A binder for this Rieske domain-containing protein faces a surface of mixed chemistry. An acidic loop, exposed leucines and a strand bearing a lysine lie close together, so covering the nonpolar groups also means accommodating charges and backbone atoms that would otherwise be satisfied by water. The binder here is a nanobody. All structures and binding outcomes below are computed, and none has been measured.

Target sequence: MWVKVLDSAPKEGTMVKVTADDKNLFVTMNNGTLYAAENRCPHEDIELTLGCLKGNRVKCSLHGYSFDLVTGDSSEEDVDNMLTYPVKQENNEIYIEV

Starting nanobody: QVQLQESGGGLVQAGGSLRLSCAASGTLSNIAMLGWYRQAPGKEREFVAAILRGGRLVYADSVKGRFTISRDNAKNTVYLQMNSLKPEDTAVYYCAVWDEEDDEGVYTQYWGQGTQVTVSS

Predicted starting complex, target first:
């Protein structure tokens, strides 16, 4: 099910918190590509939008673990992967499939 | 524009104490997180302590029981009380604030210039 979450794409290099189907997610534009993921660091129950983008990864603000924007792959063997979601732009609006 | 200024750093012997202060100037609309980070020579900046929205306190494992973060809302100031200091605590300490500006769902990070803490053995 595709849910509208934004009226327009985020600025390049920013992360925007959104809610879809009672899930706390974020949308980001990184190097011209849209990504969406669960807004929760798997290691610590903290929003990933408090972190930063570095390369094609989001880095958690607390312990500095990072997660791949494409695959959700964690930088740490003992830390679960970030949950990623399909995202698209249609008529300037942003949708996430949940 | 918001500026953060740390103070209270210095040279202290192992086992000693220091209290860092961070004064914010300017207007902060909606604070999501505020805290302290540190960077030792040749190392990446690392998390020390934070106050999250709602008052939740989080500490790095290496400082739990020794460091206490606190805040004075009236003075727009954040503190870090550092007790039982060890040589491995030697670093430049930075305060930082995450502010949710008028752009809902986006955080802006403000960082101080840093204050040096040196713990001698």
């Amino acid at each position: 099910m595709w849910v509208k979450v934004l009226d327009s794409a985020p600025k390049e290099g920013t992360m925007v918190k959104v809610t879809a189907d009672d899930k706390n997610l974020f949308v980001t534009m990184n190097n011209g590509t849209l990504y969406a993921a669960e807004n929760r660091c798997p290691h610590e129950d903290i929003e990933l939008t408090l972190g930063c983008l570095k390369g094609n990864r989001v880095k958690c603000s607390l312990h500095g673990y990072s997660f791949d924007l494409v695959t959700g792959d964690s930088s740490e063997e003992d830390v679960d992967n970030m949950l990623t979601y399909p995202v698209k732009q249609e008529n300037n609006e942003i949708y996430i499939e949940v | 524009q918001v500026q953060l200024q740390e103070s209270g750093g210095g040279l202290v012997q192992a086992g000693g104490s220091l209290r860092l202060s961070c004064a914010a100037s300017g207007t902060l609309s909606n604070i999501a997180m505020l805290g302290w980070y540190r960077q030792a020579p040749g190392k990446e900046r690392e998390f020390v302590a934070a106050i999250l929205r709602g008052g939740r306190l989080v500490y790095a494992d290496s400082v739990k029981g020794r460091f206490t973060i606190s805040r004075d809302n009236a003075k727009n100031t954040v503190y870090l009380q550092m007790n039982s200091l060890k040589p491995e605590d030697t670093a430049v300490y930075y305060c930082a604030v995450w502010d949710e500006e008028d752009d809902e769902g986006v955080y802006t990070q403000y960082w101080g210039q840093g204050t040096q803490v040196t713990v001698s053995s």

Residues are numbered sequentially along each chain, with no antibody numbering scheme. In the starting model, binder Met33, Phe47 and Val58 gather around target Leu62, CDR2 faces the acidic loop at target Glu44 and Asp45, and CDR3 reaches from target Val16 and Lys17 to Leu50. Each round alters the current lead, the best design so far, beginning with this one.

## Round 1: Position 106

With Val106 to Glu in CDR3, the predicted affinity falls sharply. The valine rests against target Val16, whereas the variant cannot be placed reliably on the target. A likely reason is that a carboxylate pays heavily to shed water beside a nonpolar side chain. Valine stays.

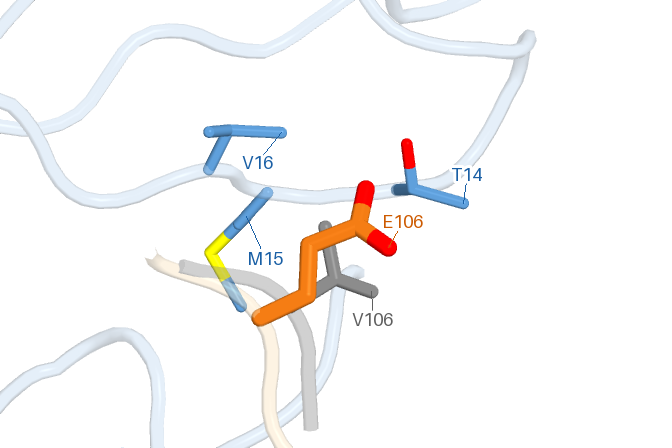
Val106 to Glu near target Thr14, Met15 and Val16, with the old side chain gray, the new one orange and target residues blue. Dashes in these pictures mark polar contacts in a single prediction; the text follows the consensus of the predictions, so the two can differ.

## Round 2: Positions 53, 58 and 105

The variant with Arg53 to Ser, Val58 to His and Gly105 to Asn is predicted to bind about as favorably as the current lead. In CDR2, Ser53 removes a positive charge from near target Lys17, and His58 keeps the contact with target Leu62 while hydrogen bonding to Glu44. In CDR3, Asn105 preserves the backbone-to-backbone hydrogen bond with target Lys17. Binder Arg56 moves its salt bridge from target Glu44 to Asp45. These rearrangements bring no net gain and are not kept.

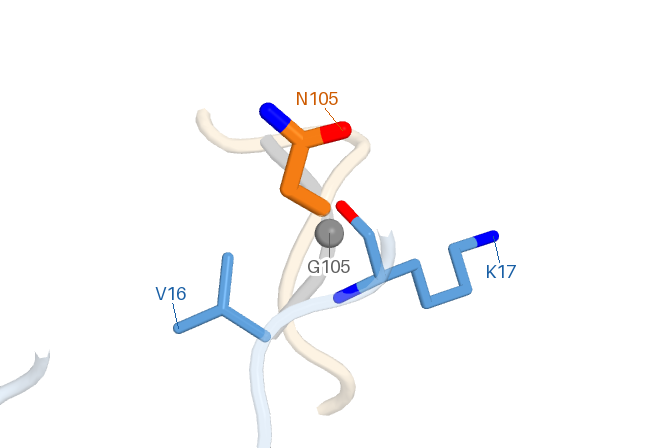
Gly105 to Asn beside target Val16 and Lys17.

## Round 3: Position 107

After Tyr107 to Leu in CDR3, predicted binding deteriorates severely. The tyrosine hydrogen bonds to target Lys17 and Glu47 and lies against Lys17, Thr49 and Leu50. With leucine, no dependable binding geometry emerges. Tyrosine probably suits this mixed patch because it joins a broad ring to a polar tip, and it is retained.

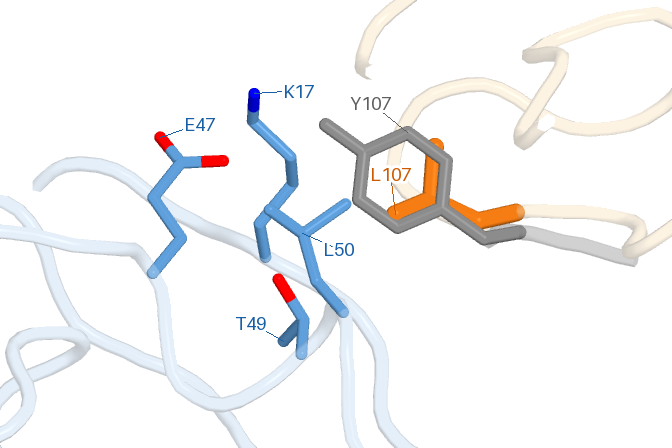
Tyr107 to Leu among target Lys17, Glu47, Thr49 and Leu50.

## Round 4: Position 58

With Val58 to Tyr, the computed affinity rises. Valine reaches only target Leu62, while tyrosine also meets Glu44 and Ile46 and hydrogen bonds to the Glu44 backbone. Binder Arg56 trades its earlier bonds for a salt bridge with target Asp45, and binder Met33 leaves target Leu62. The longer aromatic side chain seems to help by spanning the gap between the leucine and the acidic loop. This variant becomes the current lead.

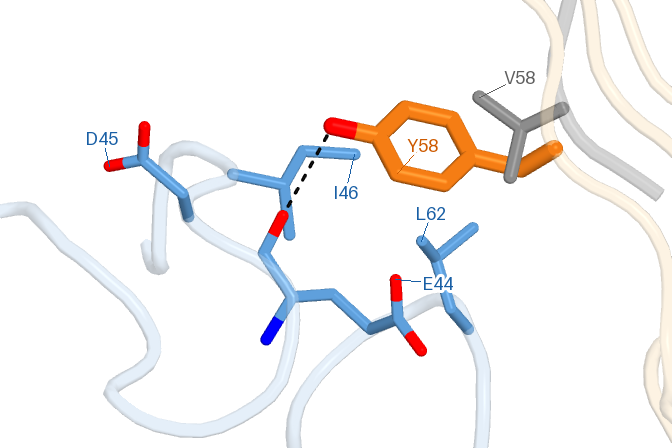
Val58 to Tyr beside target Glu44, Asp45, Ile46 and Leu62.

## Round 5: Position 29

The Ser29 to Thr variant is modelled to bind about as well as the current lead. Neither side chain at this CDR1 position makes lasting contact with the target, so the added methyl group presumably has little to act on. Serine remains.

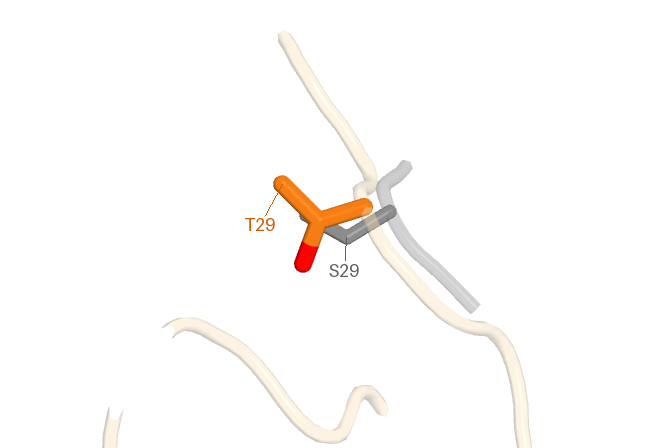
Ser29 to Thr, with no target residue near enough to draw.

## Round 6: Positions 58, 104 and 107

After Tyr58 to Arg, Glu104 to Ile and Tyr107 to Asp, predicted binding deteriorates greatly. Both tyrosines are well engaged in the lead, while Glu104 in CDR3 only grazes target Val16. The variant has no reliable placement. Losing the rings and bringing an acid near target Glu47 are plausible causes, though the changes cannot be judged separately. All are dropped.

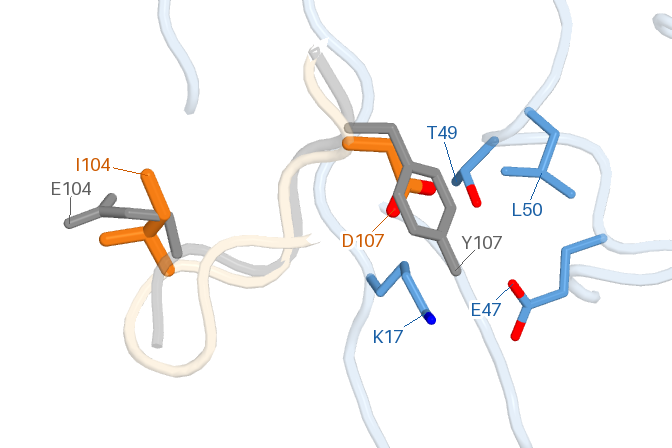
Tyr107 to Asp and Glu104 to Ile, with target Lys17, Glu47, Thr49 and Leu50.

## Round 7: Positions 58 and 107

With Tyr58 to Ile and Tyr107 to Val, the expected affinity falls. Ile58 retains only target Leu62 and Val107 only target Leu50, and binder Val106 loses target Val16. These aliphatic side chains appear to serve the leucines while leaving the tyrosines' polar partners unmet. The contacts do not explain why this pair is tolerated better than Leu107 alone. The lead is unchanged.

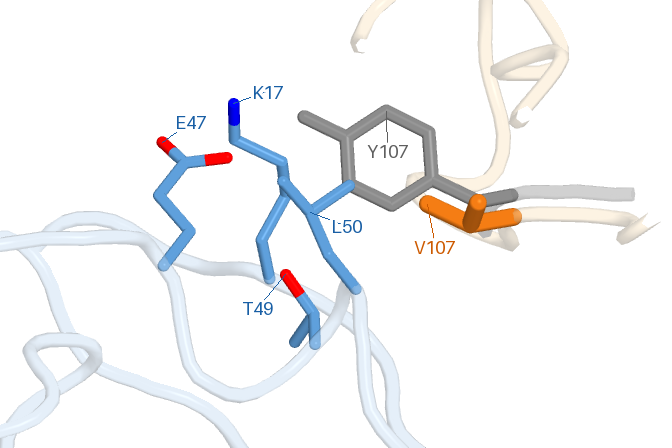
Tyr107 to Val among target Lys17, Glu47, Thr49 and Leu50.

## Round 8: Position 98

The Trp98 to Glu variant is predicted to bind far less favorably than the current lead. This CDR3 tryptophan covers target Leu50 and hydrogen bonds to its backbone, and with glutamate the arrangement of the complex becomes uncertain. Glutamate offers neither a broad nonpolar face nor the indole's hydrogen bond donor, which probably accounts for the loss. Trp98 stays.

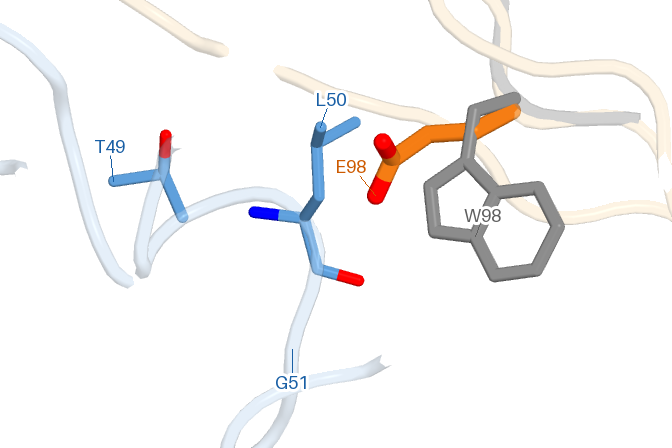
Trp98 to Glu, laid onto the earlier design's pose, beside target Thr49, Leu50 and Gly51.

## Round 9: Positions 58, 104 and 105

After Tyr58 to Lys, Glu104 to Phe and Gly105 to Pro, computed binding weakens drastically, and no trustworthy complex is found. Proline lacks an amide hydrogen and restricts the chain, so it may disrupt the backbone pairing with target Lys17. Removing the ring beside target Leu62 or adding bulk near Val16 could also contribute. The changes are discarded.

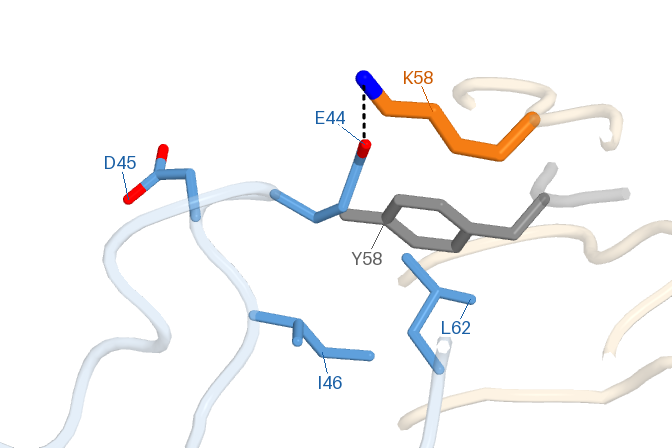
Tyr58 to Lys near target Glu44, Asp45, Ile46 and Leu62.

## Round 10: Position 100

With Glu100 to Ser in CDR3, the predicted affinity falls. In the current lead, the glutamate forms a salt bridge with target Lys17, while the short, neutral serine finds no regular partner. Binder Arg53 also ceases to crowd that lysine, but any relief of repulsion apparently fails to repay the lost ion pair. Glu100 is kept.

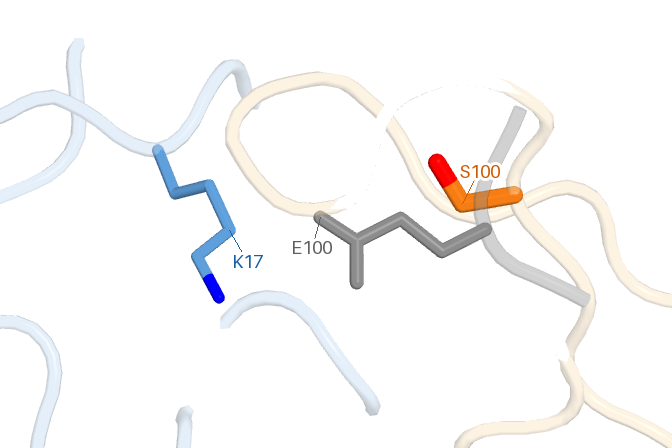
Glu100 to Ser beside target Lys17.

## Round 11: Positions 54, 99 and 105

The variant with Gly54 to Asp, Asp99 to Glu and Gly105 to Asn is predicted to bind more favorably than the current lead. Asn105 keeps the backbone hydrogen bond to target Lys17 and now also nestles against that residue. Binder positions 54 in CDR2 and 99 in CDR3 have no persistent target contact before or after, and binder Arg56 exchanges its salt bridge with target Asp45 for a bond to that residue's backbone. The added packing may help, but Asn105 also appears in the neutral round 2 and is never tested alone. All three changes enter the current lead.

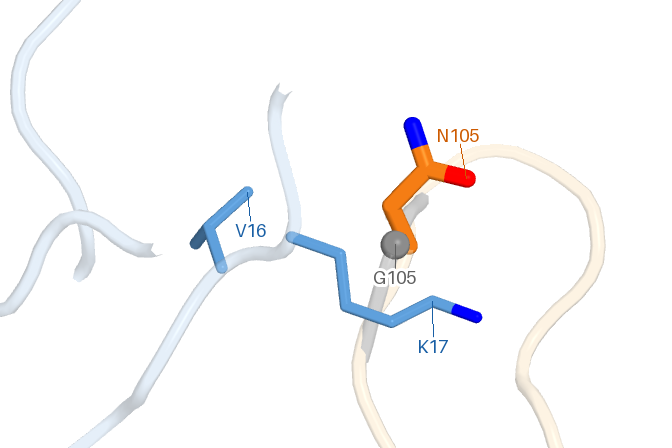
Gly105 to Asn with target Val16 and Lys17.

## Round 12: Positions 53, 58 and 108

After Arg53 to Ser, Tyr58 to His and Thr108 to Ile, modelled binding deteriorates. Binder positions 53 and 108 do not steadily engage the target in either design. His58 still touches target Leu62 and hydrogen bonds to Glu44, but lacks tyrosine's backbone bond and packing there. The smaller ring is a possible cause, although it is not isolated. The lead stands.

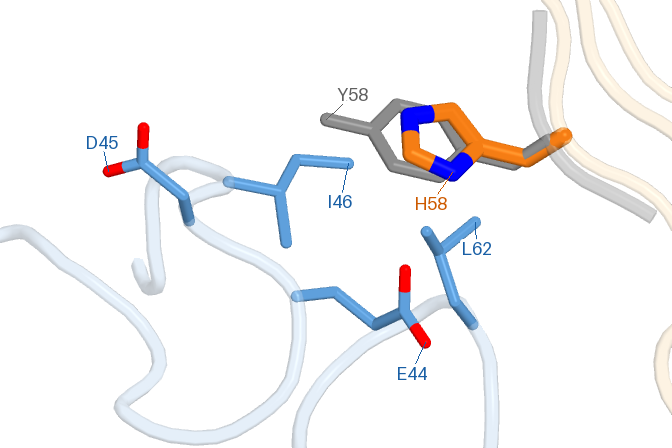
Tyr58 to His beside target Glu44, Asp45, Ile46 and Leu62.

## Round 13: Positions 52 and 107

With Leu52 to Phe and Tyr107 to Leu, the computed affinity falls steeply. Leu52 in CDR2 contacts target Ile46 in the lead, but the variant's position is too uncertain to assign contacts. Since Leu107 alone has a similar effect, little can be learned about phenylalanine. Neither change is kept.

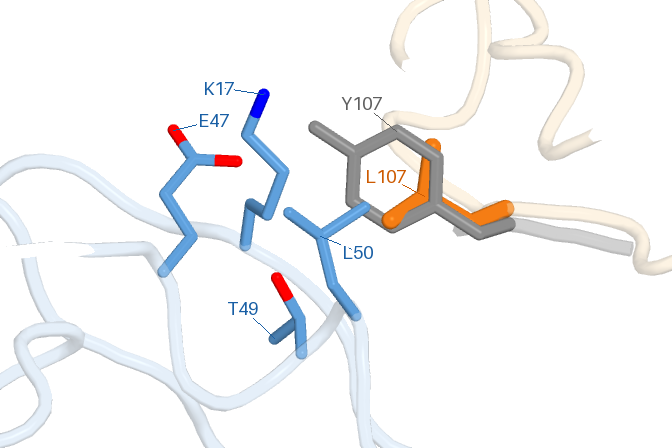
Tyr107 to Leu near target Lys17, Glu47, Thr49 and Leu50.

## Round 14: Positions 107 and 109

The variant with Tyr107 to Asn and Gln109 to Arg is expected to bind much less favorably. Asn107 hydrogen bonds to the backbone of target Thr49 and touches Leu50, but no longer reaches Lys17 or Glu47. Further along CDR3, Arg109 gives up glutamine's hydrogen bond to the backbone of target Gly51. New contacts from binder Met33 and Tyr58 apparently do not compensate, and the variant is set aside.

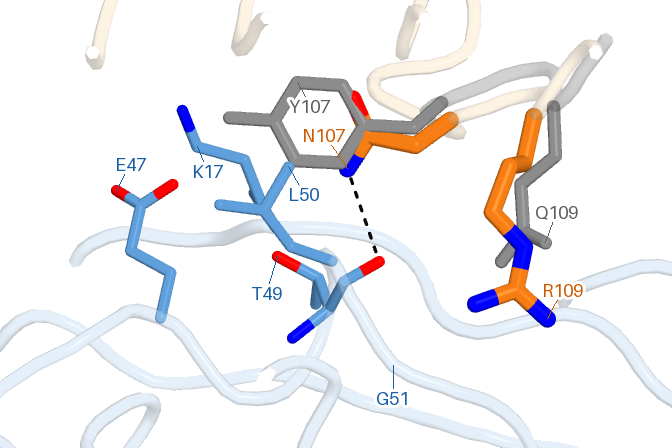
Tyr107 to Asn and Gln109 to Arg, with target Lys17, Glu47, Thr49, Leu50 and Gly51.

## Round 15: Positions 34 and 102

After Leu34 to Ser in CDR1 and Asp102 to Leu in CDR3, predicted binding improves. Neither position holds a lasting contact with the target, before or after, so the contacts leave this result unexplained. An indirect effect on loop shape or overall charge is conceivable. Both changes pass into the current lead.

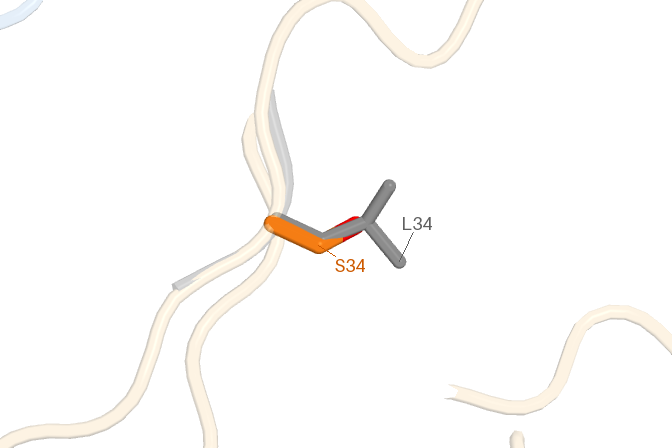
Leu34 to Ser, with no target residue close enough to show.

## Round 16: Positions 29, 58 and 101

With Ser29 to Thr, Tyr58 to His and Glu101 to Asp, the predicted affinity stays about where it was. Binder positions 29 and 101 remain without regular target partners. His58 keeps target Leu62 but loses Glu44, while binder Met33 regains target Leu62. Beside round 12, this suggests that the cost of histidine depends on the surrounding sequence, or that the companion changes matter. The lead is retained.

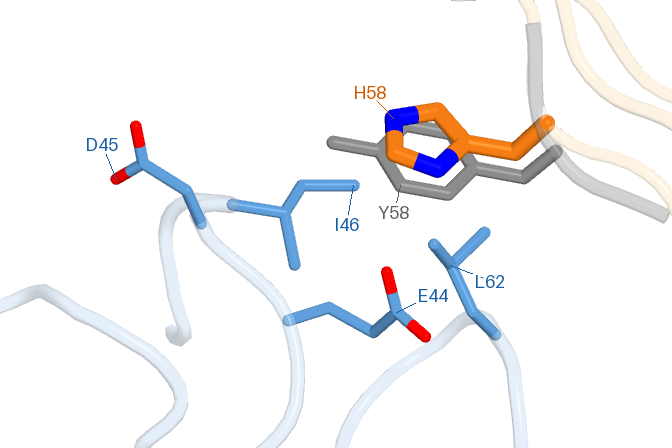
Tyr58 to His near target Glu44, Asp45, Ile46 and Leu62.

## Round 17: Positions 106 and 107

The variant with Val106 to Ile and Tyr107 to Asn is modelled to bind far less favorably. Ile106 preserves the contact with target Val16, but Asn107 replaces all of tyrosine's interactions with just a hydrogen bond to the backbone of target Thr49. Binder Met33, Phe47 and Tyr58 gain contacts without rescuing the result. Loss of the tyrosine is the likelier cause, and neither change is adopted.

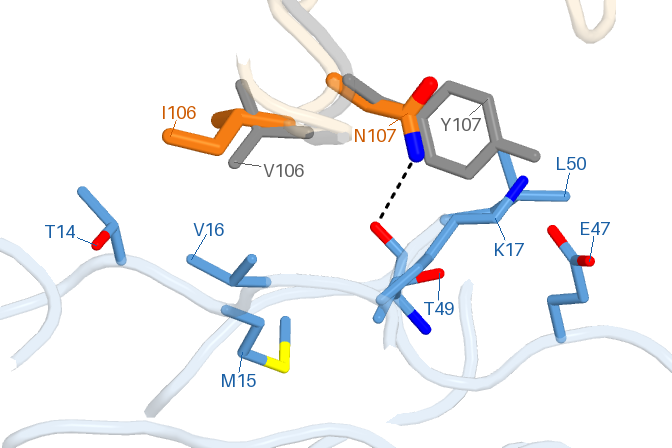
Tyr107 to Asn and Val106 to Ile, with target Val16, Lys17, Glu47, Thr49 and Leu50.

## What the target asks of a binder

The best design is the lead from round 15, which is predicted to bind far better than the starting nanobody and has a confidently modelled interface. It carries Leu34 to Ser, Gly54 to Asp, Val58 to Tyr, Asp99 to Glu, Asp102 to Leu and Gly105 to Asn.

Final nanobody: QVQLQESGGGLVQAGGSLRLSCAASGTLSNIAMSGWYRQAPGKEREFVAAILRDGRLYYADSVKGRFTISRDNAKNTVYLQMNSLKPEDTAVYYCAVWEEELDENVYTQYWGQGTQVTVSS

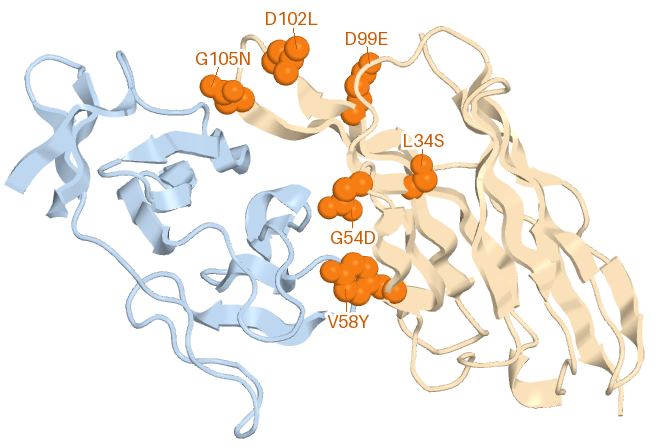
The whole final complex, with the target pale blue, the binder pale orange and side chains that differ from the start as orange spheres.

The predictions favor aromatic side chains that cover a target leucine while hydrogen bonding nearby. Binder Tyr107 links target Leu50 to Lys17 and Glu47, and binder Trp98 both covers Leu50 and bonds to its backbone. Binder Tyr58 links target Leu62 to Glu44 and is predicted to outperform valine, although histidine is tolerated in one combination.

Along the target strand, the models favor nonpolar valine at binder position 106, an acid at 100 to pair with target Lys17, and a residue at 105 that preserves backbone pairing, such as asparagine or glycine. Binder Met33, Phe47 and Leu52 supply further nonpolar contact, and Tyr37, Arg56 and Gln109 bond to the target backbone, though none is tested alone. The changes retained at 34, 54, 99, 102 and 105 are supported only in their combinations.

The predictions argue most directly against acids at binder positions 98 and 106, removal of the charge at 100, and replacement of Tyr107, since every variant lacking it fares worse. Proline at 105 and positive charges at 58 also warrant caution, although they appear only alongside other changes.